The binder covered a stretch of β-sheet on a gene transfer agent protein from Rhodobacterales, along with the end of a helix and a neighbouring loop. Leucine, methionine and valine side chains formed the middle of this surface, and arginines lined its rim.

Target sequence: MQKEFRALLKGSAAVSALASAIDWGLLPQSVALPAIALELIDNADGLTMQGPDGLWRGRVQVDCYAGTYGGAVALSEAVIDLLSGYRSGNWRLIMLVAQRSNTETRASDQPYRISVDFMTNWRKTNG

Starting minibinder, 64 residues: GPEKINIDKPYKRLEDKDGNTYKVYKVDKDTIFVLIRDKKGNYELYELPKEMEEELKKRGIEIN

In silico complex, binder last:
Amino acid sequence: MQKEFRALLKGSAAVSALASAIDWGLLPQSVALPAIALELIDNADGLTMQGPDGLWRGRVQVDCYAGTYGGAVALSEAVIDLLSGYRSGNWRLIMLVAQRSNTETRASDQPYRISVDFMTNWRKTNG
Amino acid sequence: GPEKINIDKPYKRLEDKDGNTYKVYKVDKDTIFVLIRDKKGNYELYELPKEMEEELKKRGIEIN
Repeated sequence: MQKEFRALLKGSAAVSALASAIDWGLLPQSVALPAIALELIDNADGLTMQGPDGLWRGRVQVDCYAGTYGGAVALSEAVIDLLSGYRSGNWRLIMLVAQRSNTETRASDQPYRISVDFMTNWRKTNG
Repeated sequence: GPEKINIDKPYKRLEDKDGNTYKVYKVDKDTIFVLIRDKKGNYELYELPKEMEEELKKRGIEIN
């Protein structure tokens, strides 16, 4: 699931035009901005009553970093436009559920960050 | 190609006595999703097989 989620972002022309890096976990302090950090908050493999089914339900936090507030907004909008309501292949549905920013709490030496959370249903196939 | 559903237009919005909210999305005749939010802001997103509609009805949640 995680590898496939990153691949969706990397495959978007709009997102790739803005973000210099898209990675799970902590970004290097030297990373060129704008950049995306991904964090999996919850991920559970779901089983149906009629047998094992590789259905994964999760919540992904997408942190959009930029040197300006407008840059973080632009990156977050490209991410939302790509992902909210998305359904294709193994991605049964991706749905935006939360958005927040660090603007009021950031220190002056920290980049701007807009975090967007997506609920995911991803079905692992046998193929 | 990729499909996009309009998350701002659920088929139904429901609330139970414990304050949980439910947004039902009918993607097509055989594909239903339910987004559940509790009072604390925890979310669960389920794709429901057709037979699970009867189980939810027993819990007081009608999807039809």

All structures and effects here came from computational prediction, and real binding may differ. Every mutation was in the binder, and each step was compared with the working design, the best variant up to that point.

Step 1 combined Asp18→Lys, Thr31→Glu and Glu44→Gln. Asp18 sat in a loop with no steady target contact, while in the strands Thr31 grazed target Arg87 and Arg92, and Glu44 grazed target Met119. The variant ranked about the same, so the starting design stayed. Glu31 formed salt bridges with both arginines, Gln44 made only glancing contacts, and Lys18 made none that lasted. Exposed charge pairs may gain little over contact with water.

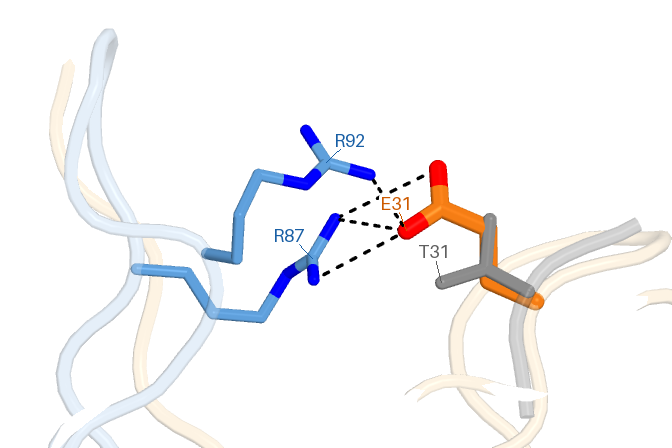
Thr31→Glu beside target Arg87 and Arg92, with the old side chain gray, the new one orange and target residues blue. In every panel, a dashed line is a polar contact in that particular model; only those that persist from model to model count as bonds in the text.

Step 2 trimmed two aromatic residues with Phe33→Ala and Tyr46→Ala. Phe33, in the fourth strand, had rested on target Arg92 and Leu93, and Tyr46, in the fifth, on target Arg57. The pair ranked higher and became the working design. Both alanines only brushed the target. Binder Asp28 and Glu47 gained salt bridges to target Arg87, while binder Tyr43 lost a hydrogen bond to the target backbone. Removing bulk may have let the binder settle differently, though neither mutation was tested alone.

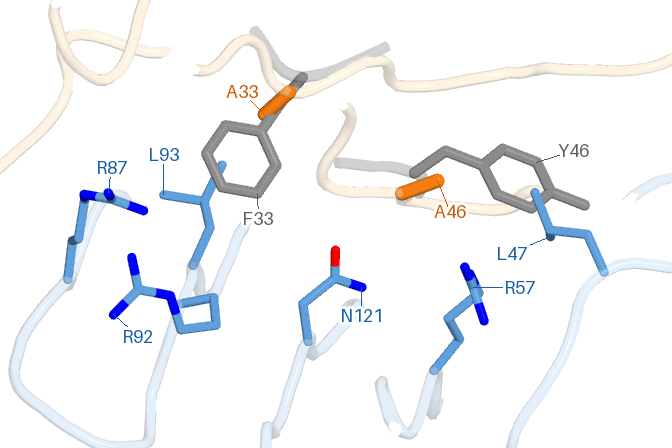
Phe33→Ala and Tyr46→Ala, with target Arg57, Arg87, Arg92 and Leu93.

In step 3, Ala33→Phe restored the ring where alanine had scarcely reached target Leu93, and Pro49→Asp changed a loop residue with no steady contact. This ranked better, and both mutations were carried forward. Phe33 lay against target Arg92, Leu93 and Asn121, Asp49 stayed off the interface, and binder Glu47 lost several contacts, including its bridge to target Arg87. Renewed packing by the ring was a plausible cause, but Asp49 could have contributed.

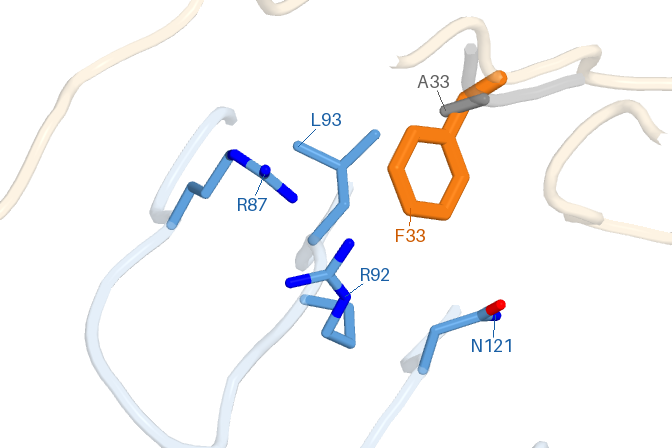
Ala33→Phe among target Arg87, Arg92, Leu93 and Asn121.

Step 4 paired Leu35→Ile with Glu47→His. Leu35, in the fourth strand, had covered target Met95 and Val97, and Glu47, in the fifth, had a salt bridge to target Arg92. The result ranked far lower, and the binder could not be placed reliably. With no contacts to inspect, the cause remained open: a β-branched side chain may have fitted the hydrophobic patch poorly, or the lost negative charge may have mattered.

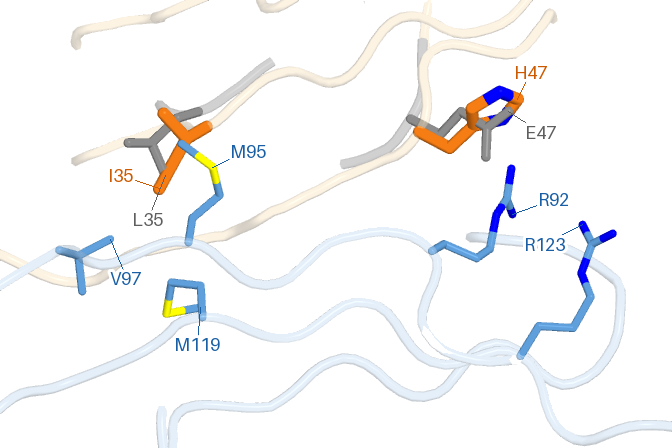
Leu35→Ile and Glu47→His, with target Arg92, Met95, Val97 and Arg123.

Pro2→Met and Phe33→Glu made up step 5. Pro2, in the N-terminal loop, had leaned on target Tyr86, and Phe33 on target Arg92, Leu93 and Asn121. This variant ranked far worse and gave no dependable model of the complex. A carboxylate over target Leu93 would probably be costly to bury, although the loss of proline could also have been responsible.

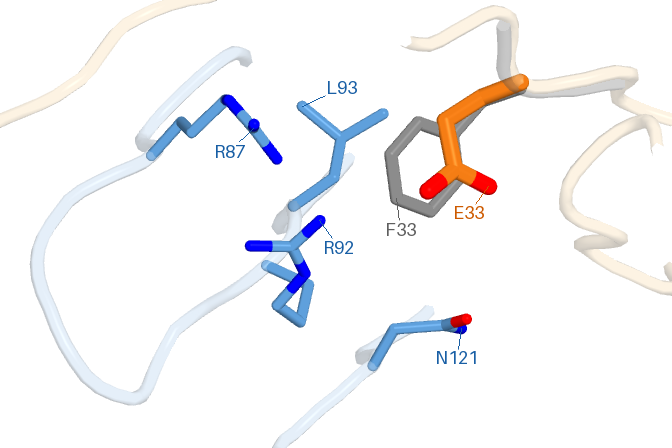
Phe33→Glu, overlaid on the earlier design's pose, near target Arg92, Leu93 and Asn121.

Step 6 enlarged two side chains through Leu35→Phe and Ala46→Leu. Leu35 had contacted target Met95 and Val97, while Ala46 had only skimmed target Arg57 and Asn121. The design ranked lower. Phe35 kept the same partners, Leu46 reached target Arg57, and binder Tyr43 gained packing and a hydrogen bond with target Arg59. The added contacts did not explain the drop, though crowding between the sheets was one possibility.

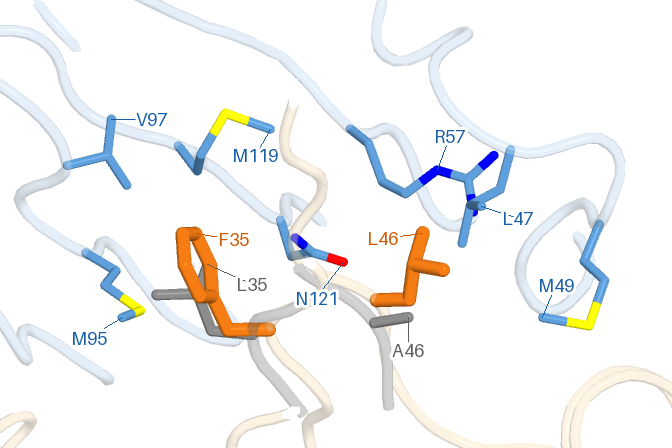
Leu35→Phe and Ala46→Leu, with target Arg57, Met95, Val97 and Asn121.

Step 7 introduced Pro2→Arg and Tyr25→Met. The proline had sat against target Tyr86, and Tyr25, in the third strand, against target Met95. Together they ranked worse than the working design. Both new residues kept those partners and Arg2 added target Ser88, but binder Lys4 lost its hydrogen bond to the backbone of target Leu82. Exchanging two rigid residues for flexible ones may have loosened the fit.

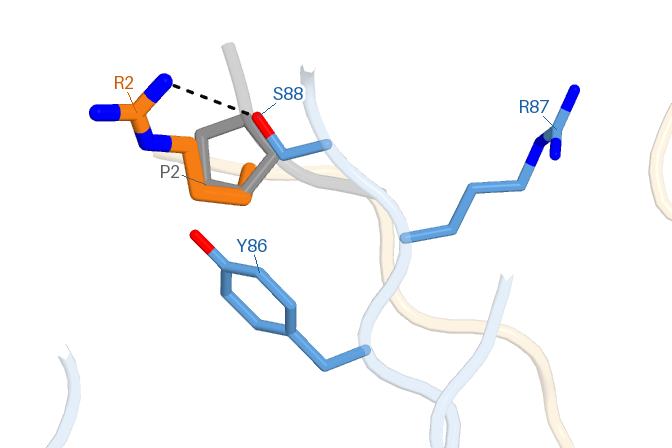
Pro2→Arg next to target Tyr86, Arg87 and Ser88.

In step 8, Glu3→Trp and Asp28→Leu replaced acids in the first and third strands. Each had formed a salt bridge with target Arg87, and Glu3 had also packed against it and paired with its backbone. The ranking fell a long way. Trp3 preserved the packing and backbone hydrogen bond, but Leu28 hardly met the arginine. Removing both of its charge partners at once was a likely cause.

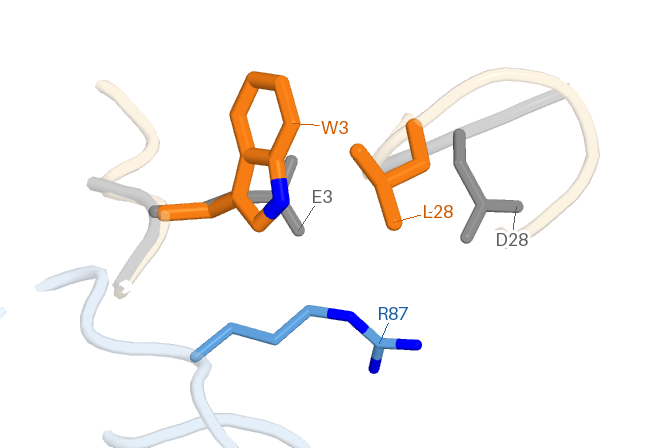
Glu3→Trp and Asp28→Leu around target Arg87.

Step 9 altered the fifth strand with Glu44→His and Glu47→Asp. In the working design, Glu44 lay against target Leu47 and Glu47 paired with target Arg92. The variant ranked lower. His44 made only faint contacts, and although Asp47 kept the salt bridge, binder Leu45 lost its backbone hydrogen bond to target Asn121. The shorter acid may have tugged the strand out of place, or the looser packing at position 44 may have been to blame.

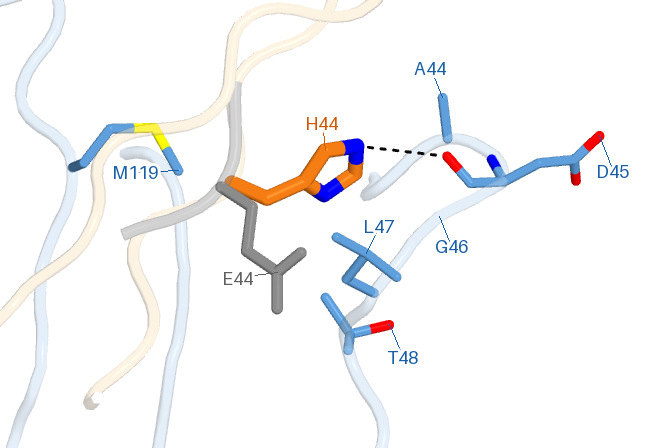
Glu44→His near target Asp45, Leu47, Thr48 and Met119.

Step 10 brought Glu3→Ala together with Phe33→Trp. Glu3 had engaged target Arg87 through both backbone and side chain, and Phe33 had covered target Arg92, Leu93 and Asn121. This combination ranked worse. Trp33 met the same residues, Ala3 kept only the backbone bond, and binder Asp28 also lost its bridge to target Arg87. As in step 8, the loss of both bridges may have hurt, though the larger ring could have fitted less well too.

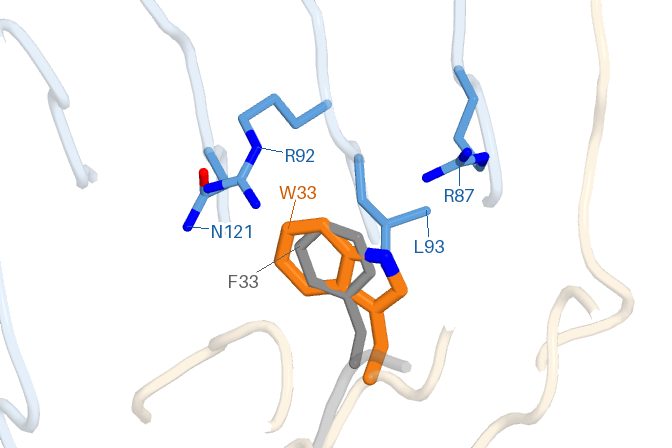
Phe33→Trp among target Arg87, Arg92, Leu93 and Asn121.

Lys4→Ile and Leu45→Glu followed in step 11. Lys4, in the first strand, had donated hydrogen bonds to the backbone of target Asp81, Leu82 and Ser84 at the helix end. Leu45, in the fifth, had nestled among target Leu93, Met95, Met119 and Asn121. The variant ranked far lower, with no trustworthy placement on the target. Either mutation could have accounted for this, since isoleucine's side chain cannot cap a helix and glutamate would bring charge into the hydrophobic centre.

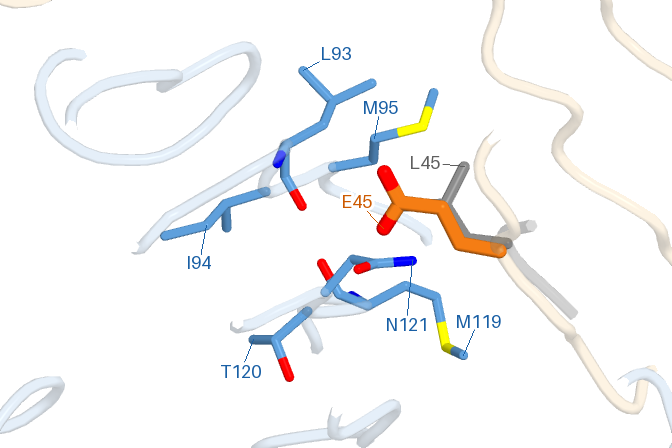
Leu45→Glu, with target Leu93, Met95, Met119 and Asn121.

Step 12 made three mutations: Glu3→Ile, Gly41→Ala and Glu44→Leu. Glu3 had bridged to target Arg87, while in the fifth strand Gly41 had lightly touched target Arg59 and Glu44 had rested on target Leu47. The trio ranked higher and became the working design. Leu44 spread across target Leu47, Met49 and Arg57, and the Ala41 backbone hydrogen-bonded to target Arg59. Ile3 kept the backbone pairing with target Arg87, which still had binder Asp28 as a charge partner. Leucine probably suited the nonpolar loop residues better than glutamate had, but its share of the gain was not isolated.

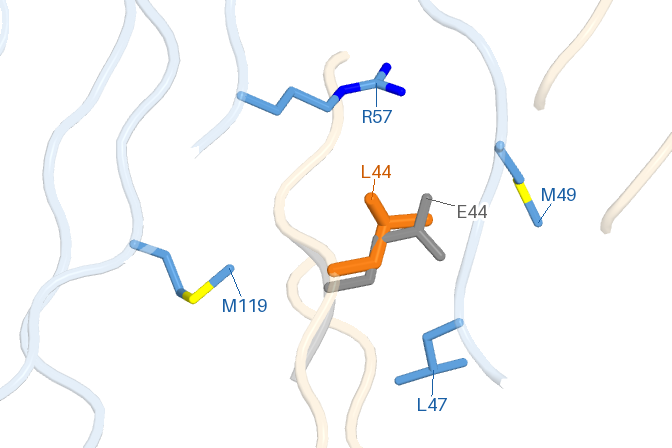
Glu44→Leu beside target Leu47, Met49, Arg57 and Met119.

Step 13 combined Ile5→Ala, Leu35→Glu and Arg37→Leu. Ile5, in the first strand, had paired with target Gly85 and reached target Leu93. In the fourth strand, Leu35 had covered target Met95 and Val97, and Arg37 had grazed target Leu47. The outcome was a far worse ranking. Ala5 held the backbone bond but lost target Leu93, Glu35 lost target Val97, and Leu37 had no steady partner. Thinning the hydrophobic cover while adding a charge to it probably did the damage.

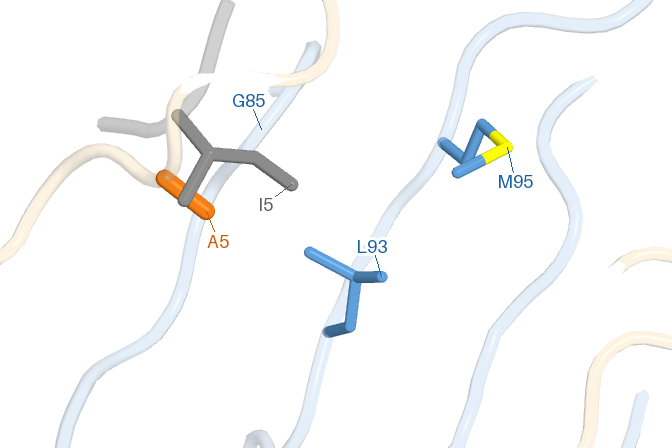
Ile5→Ala, with target Gly85, Leu93 and Met95.

Step 14 tried Lys4→Arg, Ile5→Leu and Ala41→Gly. Lys4 had bonded to the backbone of target Asp81 and Ser84 and lain along Tyr86, Ile5 had contacted target Gly85 and Leu93, and Ala41 had bonded to target Arg59. The set ranked lower. Leu5 and Gly41 retained those contacts, whereas Arg4 bonded to target Asp81 and Leu82, leaving Ser84 and Tyr86. This suggested that lysine fitted the helix end better, though both other mutations could have made their strands less stable.

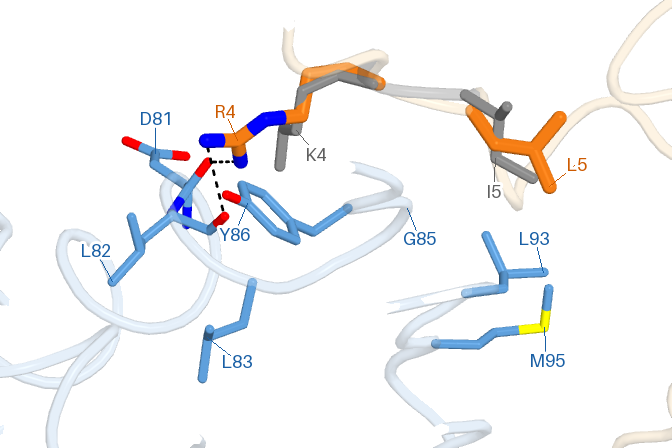
Lys4→Arg and Ile5→Leu near target Asp81, Leu82, Gly85, Tyr86 and Leu93.

In step 15, the mutations were Pro2→Tyr and Glu47→Thr. Pro2 had rested on target Tyr86 and Ser88, while Glu47 by then only brushed target Asn121. The variant ranked far below the working design, and its position on the target was uncertain. Proline's compact ring may have mattered, as may the acid's charge near the target's arginines even without a steady salt bridge.

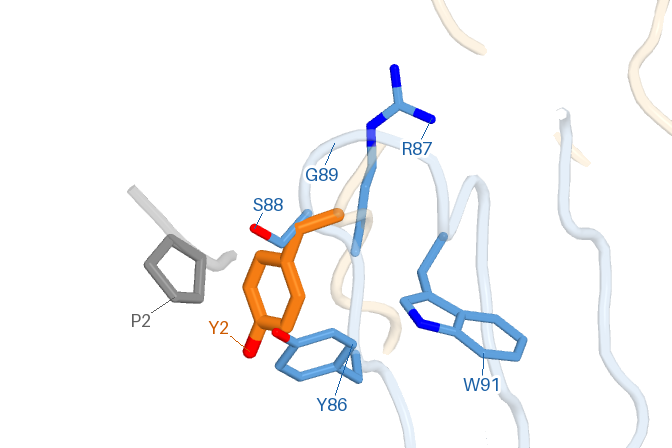
Pro2→Tyr, overlaid on the earlier design's pose, beside target Tyr86, Ser88 and Trp91.

Step 16 joined Arg37→Leu, Asn42→Val and Glu55→Phe. Arg37 had skimmed target Leu47, Asn42 in the fifth strand had skimmed target Asn43, Asp45 and Leu47, and Glu55 in the binder's helix had packed against target Met49. This design ranked worse. Leu37 and Phe55 made no lasting contact, and Val42 just reached target Asp45. Binder Leu44 lost target Met49 and Arg57, and binder Asp38 lost target Leu47, so the new nonpolar residues seemed to have disturbed the packing at this loop without adding any.

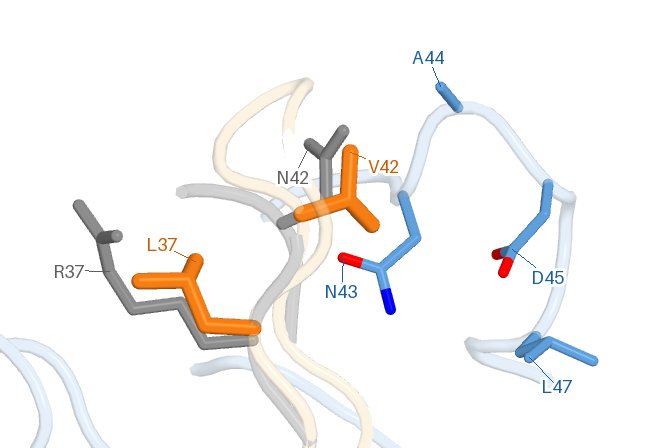
Asn42→Val and Arg37→Leu, with target Asn43, Ala44, Asp45 and Leu47.

The best design overall was the one from step 12. It ranked far higher than the start, had a confidently predicted interface, and carried Glu3→Ile, Gly41→Ala, Glu44→Leu, Tyr46→Ala and Pro49→Asp.

Final sequence: GPIKINIDKPYKRLEDKDGNTYKVYKVDKDTIFVLIRDKKANYLLAELDKEMEEELKKRGIEIN

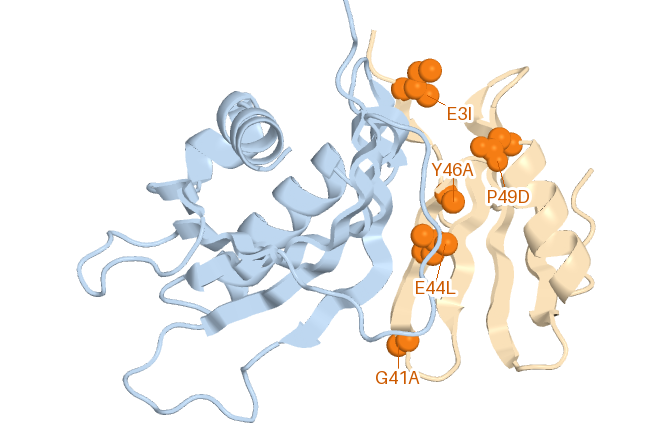
The whole final complex, with the target pale blue, the binder pale orange and side chains that differ from the start as orange spheres.

Because mutations came in groups, the preferences at single positions were inferences. The predictions favored a binder whose first strand paired with the backbone of target Gly85 and Arg87 through positions 5 and 3, with Pro2 against target Tyr86 and Lys4 capping the helix. Over target Leu93, Met95, Val97 and Met119, they favored closely fitting hydrophobic side chains: binder Ile5, Tyr25, Phe33, Leu35 and Leu45, joined by the unvaried Ile7 and Tyr43. At the rim, they favored leucine at binder position 44 against target Leu47 and Met49, a small residue at 46, glutamate at 47, and an acid such as Asp28 facing target Arg87. The changes to avoid, judging by the lower-ranked variants, were charges at binder positions 33, 35 or 45, larger rings at 33 or 35, replacement of Pro2 or Lys4, and loss of both salt bridges to target Arg87.